Interviewer: The target is an HNH domain-containing protein from a bacterium, possibly just one domain of it: MRIKVDKADQMFSWYVRKRDDHCMRCLSPVGYNLKGQPNTHENSHYFGRRKENTRYDPENCDTLCTACHVTWGSEDREDYRDFKIKQLGEEGFKNLMIRSYLTKKKDRAASYIYAKTLYDSIPSLE

The starting design is a nanobody, numbered sequentially along its chain: EVQLVESGGGLVQAGGSLRLSCVASGIPASELDVAWYRQPPGNERDWVATIKGDKTFYADSVKGRFTVSRDNAKNTLYLQMNSLEPEDTATYYCWDALQNIWGQGTLVTVSS

Predicted structure:
């Protein structure tokens, strides 16, 4: 009932933060624990998490540090929009927006498997 | 081929100033998103500052003392370091985020 870490959300957040390795706004680096899992920064959803069809969509998500997440999330949303358009192109951004309005039945077990597949695909050469 | 070369490091007394340069080749400096990092002796690299378009960002430990800038005519990024402290001793690197390319670094030593 209270604050519950959804396994799919956590795994997808690890994927996004390891994929990006830094804040997409200020370029500050993601920190990692001893197991190589991200333990700083946040997974930011451009179209909100209530939109299930884009909740686990790699194009909808970017790594931001806490300060940049506040800035792009409320103080300068136009700069966030400009970033997404530059990243995806105008057509890509429109397609993401269209996907965000499509309904999708929740299937968090499938979402977890998808997120873990993405996370495991990131190279970890050391 | 994009290359970044840092210079301007050296020995400076606490309270002093130093300007580091990061000369870019193979890409206009106007198109670069550059972060400065530093690696203190025996430690991991720490983020220092970023210049991205017309925006600049600073780690809390250097705000008010360090300034990043860009000179497109010289194809160079700068890190101006003022009010230096011994804790600023490190090898300083510039990093091109878009190409994921690092310079070779320049050593800054701040003596007390």
């Amino acid at each position: 009932m209270r604050i519950k870490v959804d396994k799919a959300d956590q795994m997808f957040s690890w994927y996004v933060r390891k994929r990006d390795d830094h804040c997409m706004r200020c370029l500050s680096p993601v920190g990692y624990n001893l197991k190589g899992q991200p333990n700083t920064h946040e997974n930011s959803h451009y179209f909100g998490r209530r939109k299930e069809n884009t909740r686990y969509d790699p194009e909808n998500c970017d790594t931001l540090c806490t300060a940049c997440h506040v800035t792009w999330g409320s103080e300068d949303r136009e700069d966030y929009r400009d970033f997404k358009i530059k990243q995806l192109g105008e057509e890509g951004f429109k397609n993401l927006m269209i996907r965000s309005y499509l309904t999708k039945k929740k299937d968090r077990a499938a979402s977890y498997i998808y997120a873990k597949t993405l996370y495991d695909s990131i190279p970890s050469l050391e | 081929e994009v290359q970044l070369v840092e210079s301007g490091g050296g020995l400076v007394q606490a309270g002093g100033s130093l300007r580091l340069s990061c000369v870019a080749s193979g890409i206009p400096a106007s198109e670069l998103d550059v972060a400065w990092y530093r690696q203190p002796p025996g430690n991991e690299r720490d983020w220092v500052a970023t210049i991205k378009g017309d925006k600049t960002f600073y780690a809390d430990s250097v705000k008010g003392r360090f300034t990043v800038s860009r000179d497109n005519a010289k194809n160079t990024l700068y890190l101006q370091m003022n009010s230096l402290e011994p804790e600023d001793t490190a090898t300083y690197y510039c990093w091109d985020a878009l190409q994921n390319i690092w310079g070779q670094g320049t050593l800054v030593t701040v003596s007390s």

How does it sit?

Designer: Mainly against a target loop running from His22 to Pro29. The binder's Ala35 in CDR1, Thr50 in CDR2 and Ala97 in CDR3 gather around target Leu27. Binder Phe57 lies against Arg25 and Cys26, Trp95 against His22, and framework residues Tyr37 and Trp47 against Pro29, with Trp47 also covering Ser28. The binder's Tyr37, Thr50 and Lys52 hydrogen-bond to the loop's backbone, and its Lys55 forms a salt bridge with target Asp79, in a helix.

Every structure and outcome here is computed, and none is measured. Each design is compared with the template, meaning the best design so far.

Interviewer: Phe57, in the binder's CDR2, rests on target Arg25 and Cys26. Does F57Y make this a weaker binder?

Designer: Yes, it's predicted to be far weaker, with no reliable docking. Tyrosine adds only a hydroxyl, so the site may lack room or a partner for that polar group.

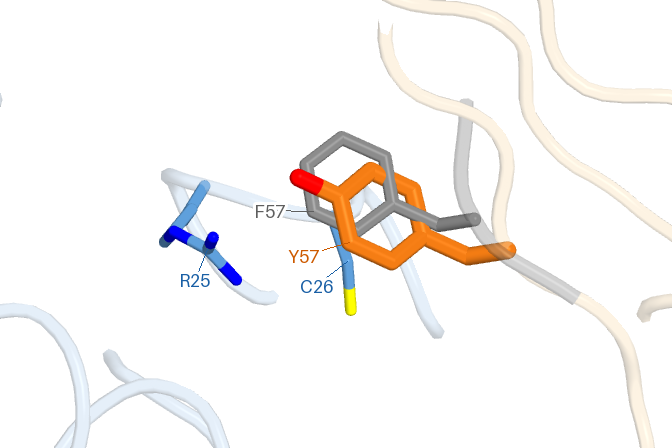
F57Y beside target Arg25 and Cys26, with the old side chain gray, the new one orange and target residues blue. Here and below, any dashes link polar atoms that lie close in one sampled model; a bond that most other predictions lack is treated as absent in the text.

Interviewer: Binder Lys52, also in CDR2, hydrogen-bonds to the backbone of target Met24. Would K52T count as affinity-maturing?

Designer: No, predicted affinity stays about flat, and the template stands. Threonine only grazes target Arg25, and binder Tyr37 loses its bond to the Leu27 backbone. Apparently neither lost hydrogen bond contributes much here.

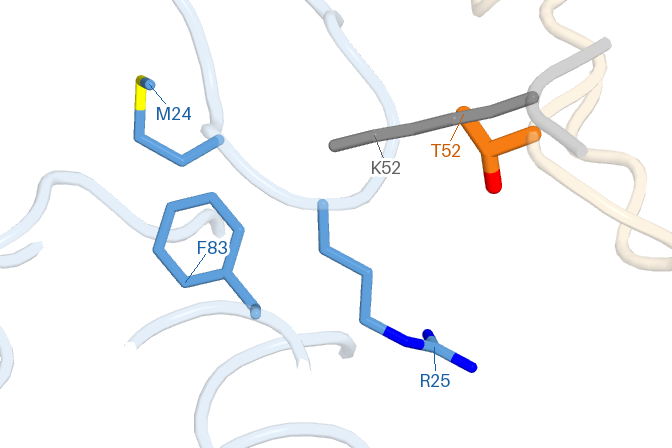
K52T with target Met24, Arg25 and Phe83.

Interviewer: Would F57L, replacing the ring against target Arg25 and Cys26, hurt how the binder sticks?

Designer: Yes, it's predicted to hurt badly, and no convincing pose emerges. Leucine is hydrophobic too, but its branched shape probably can't replace a flat face.

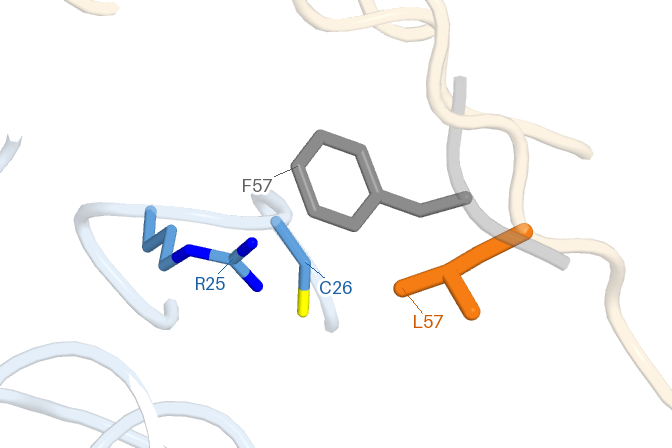
F57L with target Arg25 and Cys26.

Interviewer: Is F57H, putting a different ring at that same contact, deleterious?

Designer: Yes, deleterious in the prediction, though less so than tyrosine or leucine. Its placement is uncertain too. Histidine is flat but smaller and more polar, which suggests the site prefers a nonpolar ring.

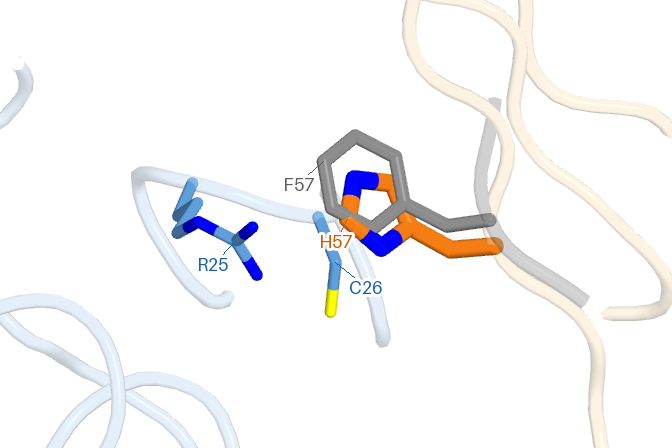
F57H with target Arg25 and Cys26.

Interviewer: Thr50, in the binder's CDR2, touches target Cys26 and Leu27 and hydrogen-bonds to the Cys26 backbone. Is T50H predicted to improve on the template?

Designer: No, it's a large predicted step backward, without a dependable pose. This position lies close against the loop, where a ring is probably too bulky.

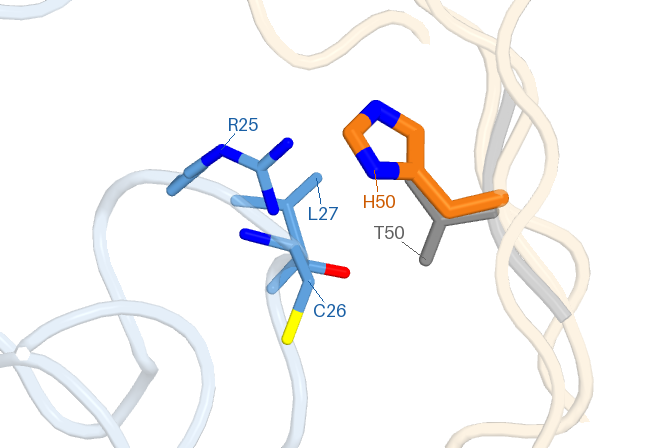
T50H with target Arg25, Cys26 and Leu27.

Interviewer: Back to Lys52 and its bond to the target's Met24 backbone. Is binding preserved with K52R?

Designer: Preserved and improved, by prediction, so this becomes the template. Arginine gives up that bond and lies against target Arg25, while binder Lys55 gains a salt bridge with target Asp76. The broad guanidinium group may offer better packing, and the added charge pair may help.

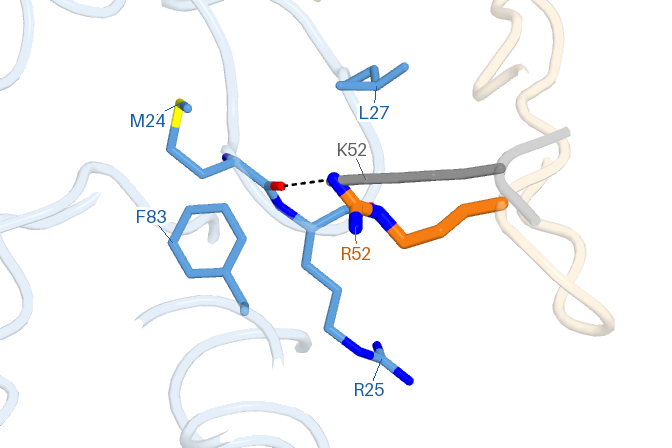
K52R with target Met24, Arg25, Leu27 and Phe83.

Interviewer: Does T50S, trimming the residue that meets target Cys26 and Leu27, make it a weaker binder?

Designer: No, a stronger one in the model, and the template now carries T50S/K52R. Serine keeps the Cys26 backbone bond and the Leu27 contact but no longer packs against Cys26. Binder Tyr37 loses its backbone bond, and Arg52 sits close to the like charge of target Arg25. Removing a methyl may let CDR2 settle well enough to outweigh those costs.

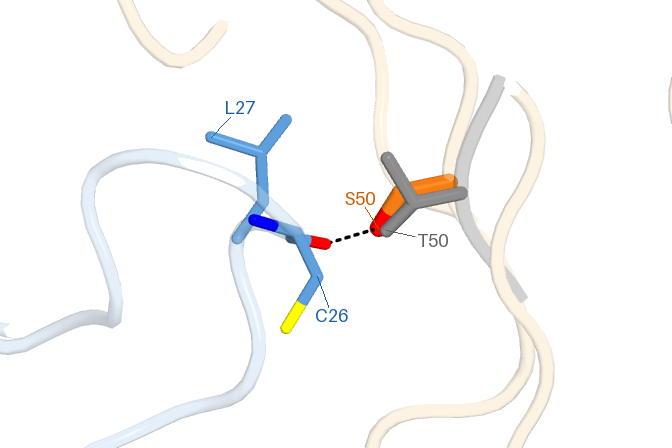
T50S with target Cys26 and Leu27.

Interviewer: In this template, binder Arg52 lies against target Arg25, bonds to its backbone and forms a salt bridge with Asp79. Would the reversion R52K mature affinity?

Designer: No, it erodes predicted affinity. Lysine still touches Arg25 and bonds to the Met24 backbone instead, but lacks the Asp79 bridge. Positive charge alone seems insufficient, perhaps because arginine can donate hydrogen bonds in several directions at once.

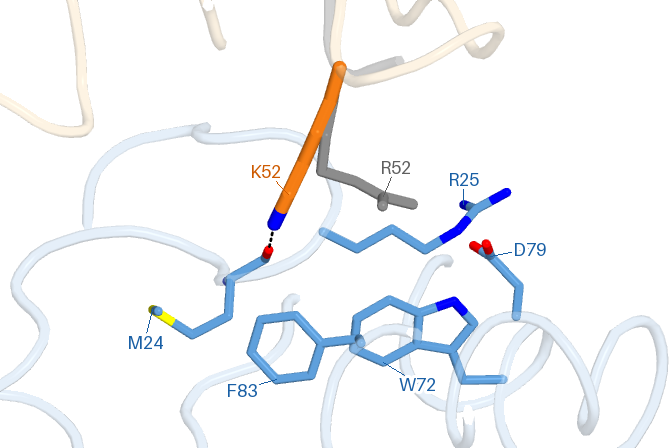
R52K with target Met24, Arg25, Trp72, Asp79 and Phe83.

Interviewer: That arginine has both target Arg25 and Asp79 as neighbors. Would reversing its charge with R52D hurt?

Designer: Yes, it's predicted to hurt severely, leaving no trustworthy pose. Aspartate might seem a match for Arg25, but it's short and would likely be repelled by Asp79.

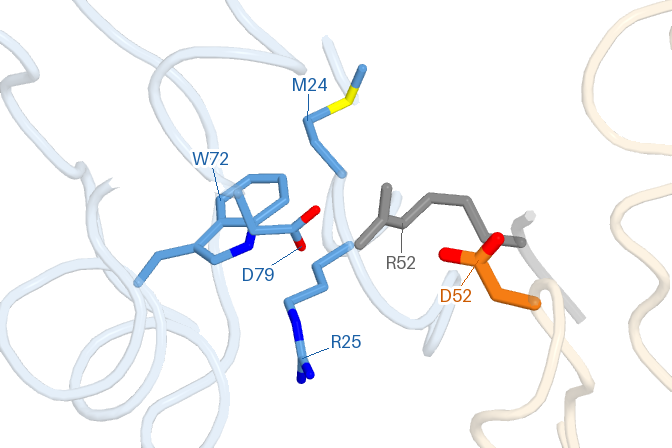
R52D with target Met24, Arg25, Trp72 and Asp79.

Interviewer: Asp33, in the binder's CDR1, just brushes target Leu27. Is D33Y deleterious?

Designer: Yes, it's predicted to be. Tyrosine makes only glancing contact with target Leu27, Phe83 and Lys86, and binder Lys55 loses its bridge to Asp76. The ring seems to disturb the fit without finding a surface to pack against.

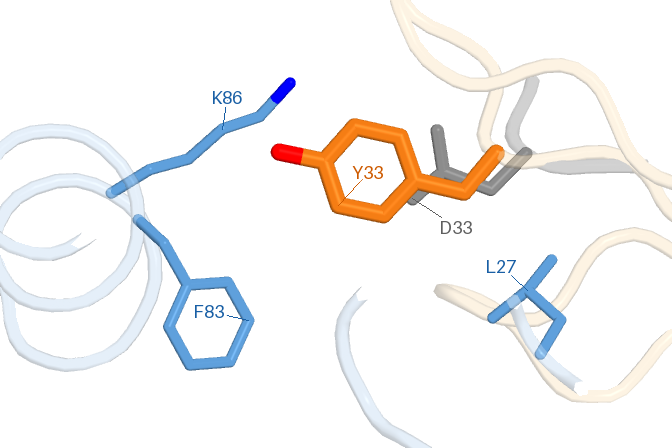
D33Y with target Leu27, Phe83 and Lys86.

Interviewer: R52L puts a hydrophobic side chain in place of the one linking target Arg25 and Asp79. Is that an improvement?

Designer: No, the prediction is a long step backward. Leucine packs against target Leu27 instead, and binder Lys55 switches from Asp76 to Asp79. That nonpolar contact apparently can't repay the lost backbone bond and charge pair.

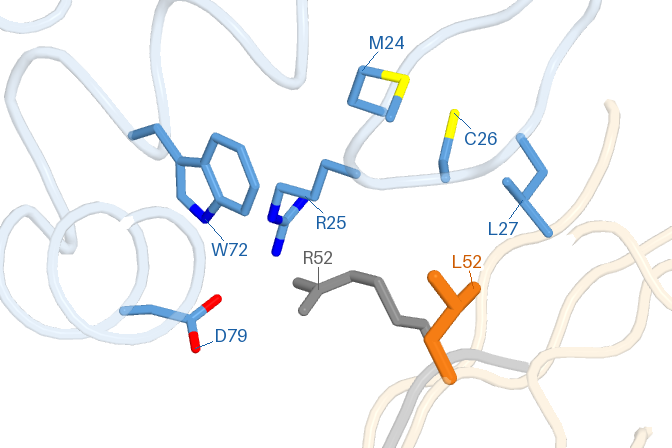
R52L with target Met24, Arg25, Cys26, Leu27, Trp72 and Asp79.

Interviewer: Is binding preserved with R52Q, a polar but neutral residue at those same contacts?

Designer: No, predicted binding is greatly reduced. Glutamine bonds to the backbone of both Met24 and Arg25 and packs against Arg25, yet can't form a salt bridge. Lys55 again moves from Asp76 to Asp79. I infer that engaging both target aspartates matters more than an extra backbone bond.

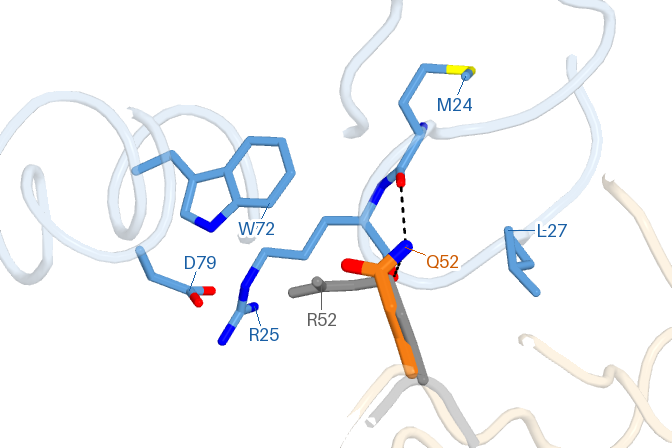
R52Q with target Met24, Arg25, Leu27, Trp72 and Asp79.

Interviewer: Phe57 still covers target Arg25 and Cys26. Does F57V weaken the binder?

Designer: Yes, it's expected to be much weaker, and the model can't place it confidently. Valine is probably too short to cover what the ring does, in keeping with the leucine result.

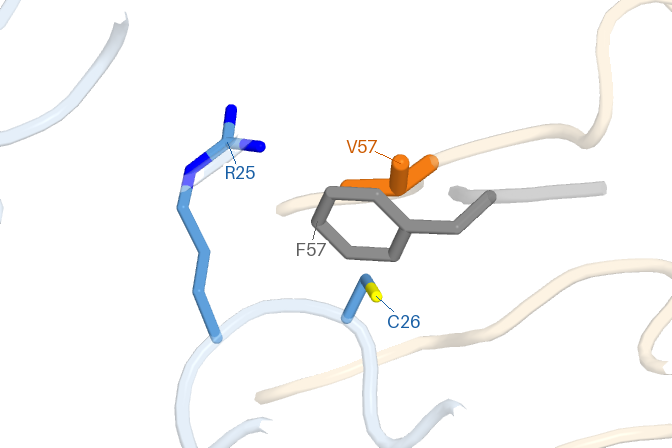
F57V with target Arg25 and Cys26.

Interviewer: Ala97, in the binder's CDR3, sits against target Leu27. Would A97W be affinity-maturing?

Designer: No, it sharply erodes predicted affinity. Tryptophan keeps the Leu27 contact and adds target Met24, so the contacts alone don't explain the drop. Its bulk may strain the fit around Leu27.

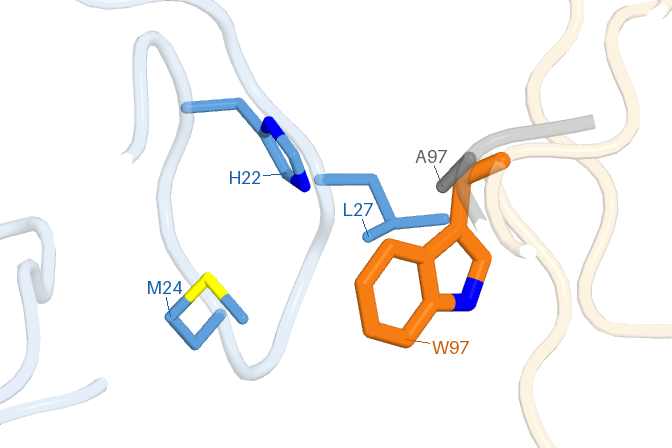
A97W with target His22, Met24 and Leu27.

Interviewer: Binder Ser50 bonds to the target's Cys26 backbone and touches Leu27. Would S50G hurt?

Designer: No, likely no real effect, so serine stays. Glycine hardly meets either residue, while binder Asp33 now packs against Leu27. Taken with threonine and histidine, this suggests that being small matters more here than the hydrogen bond.

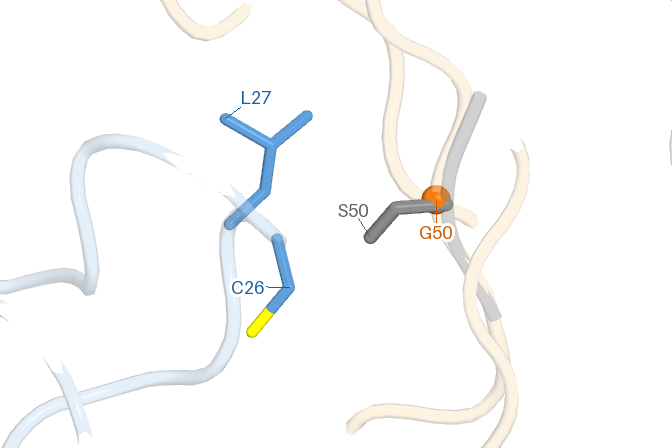
S50G with target Cys26 and Leu27.

Interviewer: Val34, in the binder's CDR1, makes only faint contact with target Leu27. Is V34Y deleterious?

Designer: Yes, deleterious as modelled. Tyrosine does no more than skim Leu27, and neighboring Ala35 loses its packing there. The larger residue may shift CDR1 while adding nothing to the interface.

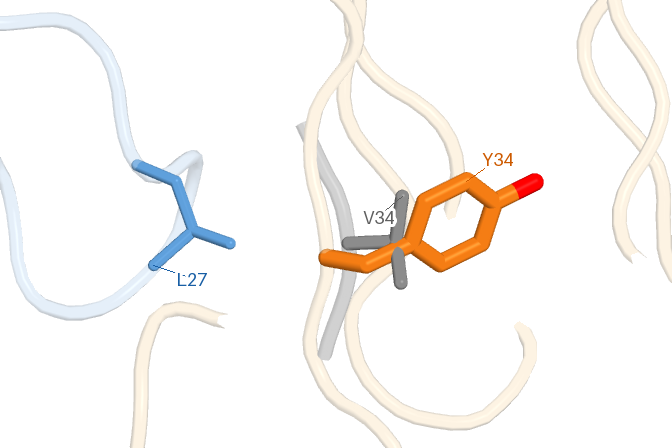
V34Y with target Leu27.

Interviewer: With R52Y, an aromatic residue replaces the arginine between target Arg25 and Asp79. Does it improve on the template?

Designer: No, it's predicted to fall far behind, with no credible docking. A ring could in principle stack on Arg25, but it's rigid and offers Asp79 no positive charge.

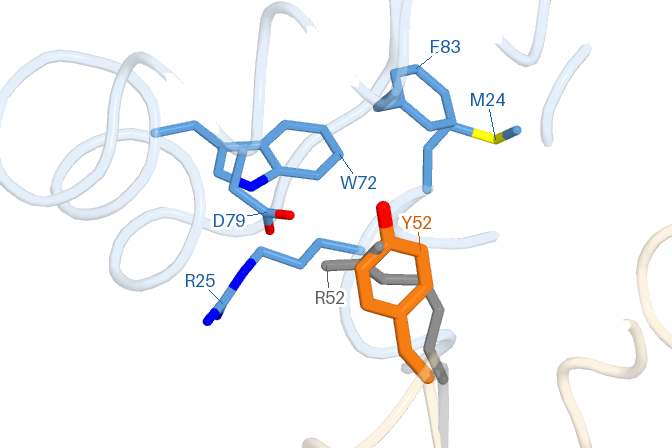
R52Y with target Met24, Arg25, Trp72, Asp79 and Phe83.

Interviewer: And is binding preserved with R52F, a ring without the hydroxyl at those contacts?

Designer: No, it's predicted to drop steeply, again without a settled pose. Phenylalanine can supply neither the backbone bond nor the salt bridge, and the similar result with tyrosine suggests the hydroxyl isn't the issue.

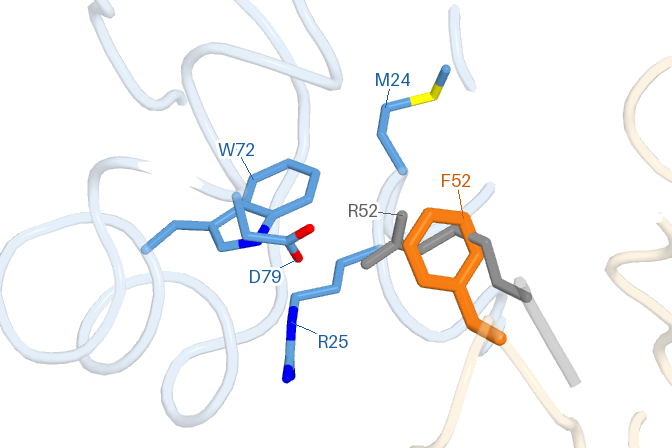
R52F with target Met24, Arg25, Trp72 and Asp79.

Interviewer: Does A97P, at the CDR3 alanine touching target Leu27, make a weaker binder?

Designer: Yes, weaker in the prediction. Proline still packs against Leu27, so the contacts give no explanation. Its restricted backbone may suit CDR3 poorly.

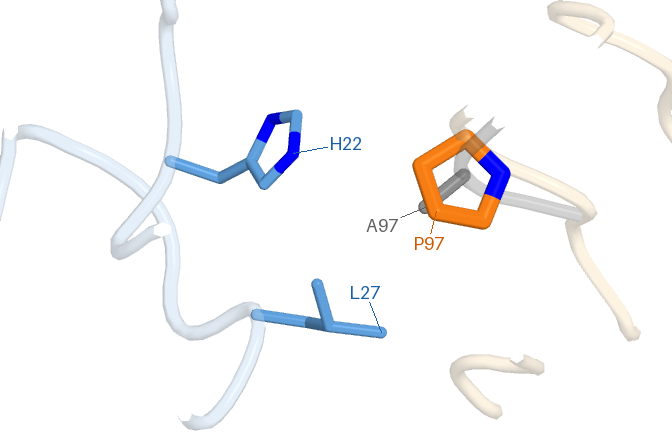
A97P with target His22 and Leu27.

Interviewer: Which design is best overall?

Designer: The one carrying T50S/K52R. It's predicted to bind far better than the starting design, though its modelled interface is only moderately confident.

Its sequence is: EVQLVESGGGLVQAGGSLRLSCVASGIPASELDVAWYRQPPGNERDWVASIRGDKTFYADSVKGRFTVSRDNAKNTLYLQMNSLEPEDTATYYCWDALQNIWGQGTLVTVSS

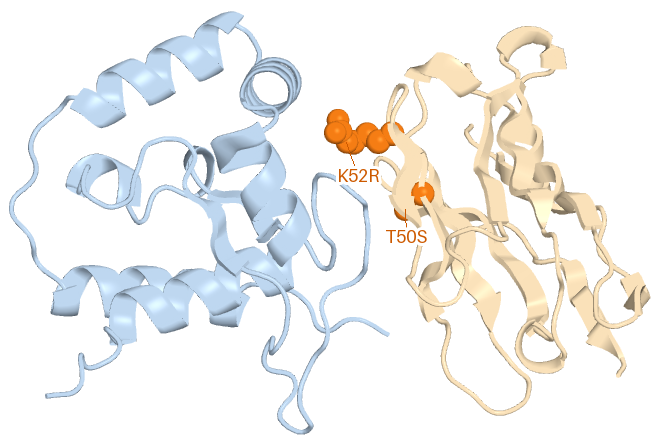
The whole final complex, with the target pale blue, the binder pale orange and the side chains that differ from the start as orange spheres.

Interviewer: What does this target want from a binder?

Designer: The predictions favor a close fit to its His22 to Pro29 loop, supported by positive charges facing Asp76 and Asp79. In the binder, that means phenylalanine at 57 over target Arg25 and Cys26, and a small residue at 50, serine or about equally glycine. Arginine is favored at 52, where it joins the Arg25 backbone to Asp79 while Lys55 pairs with Asp76.

Binder Ala35 and Ala97 flank target Leu27, Trp95 meets His22, and Tyr37 and Trp47 cover the Pro29 end. Of those, only position 97 is varied here, and alanine is favored.

The predictions argue against bulky rings at binder positions 33, 34, 50 and 97, proline at 97, and aliphatic residues or polar rings at 57. Once Ser50 and Arg52 are in place, every replacement tried at 52 lowers predicted binding, with lysine costing least.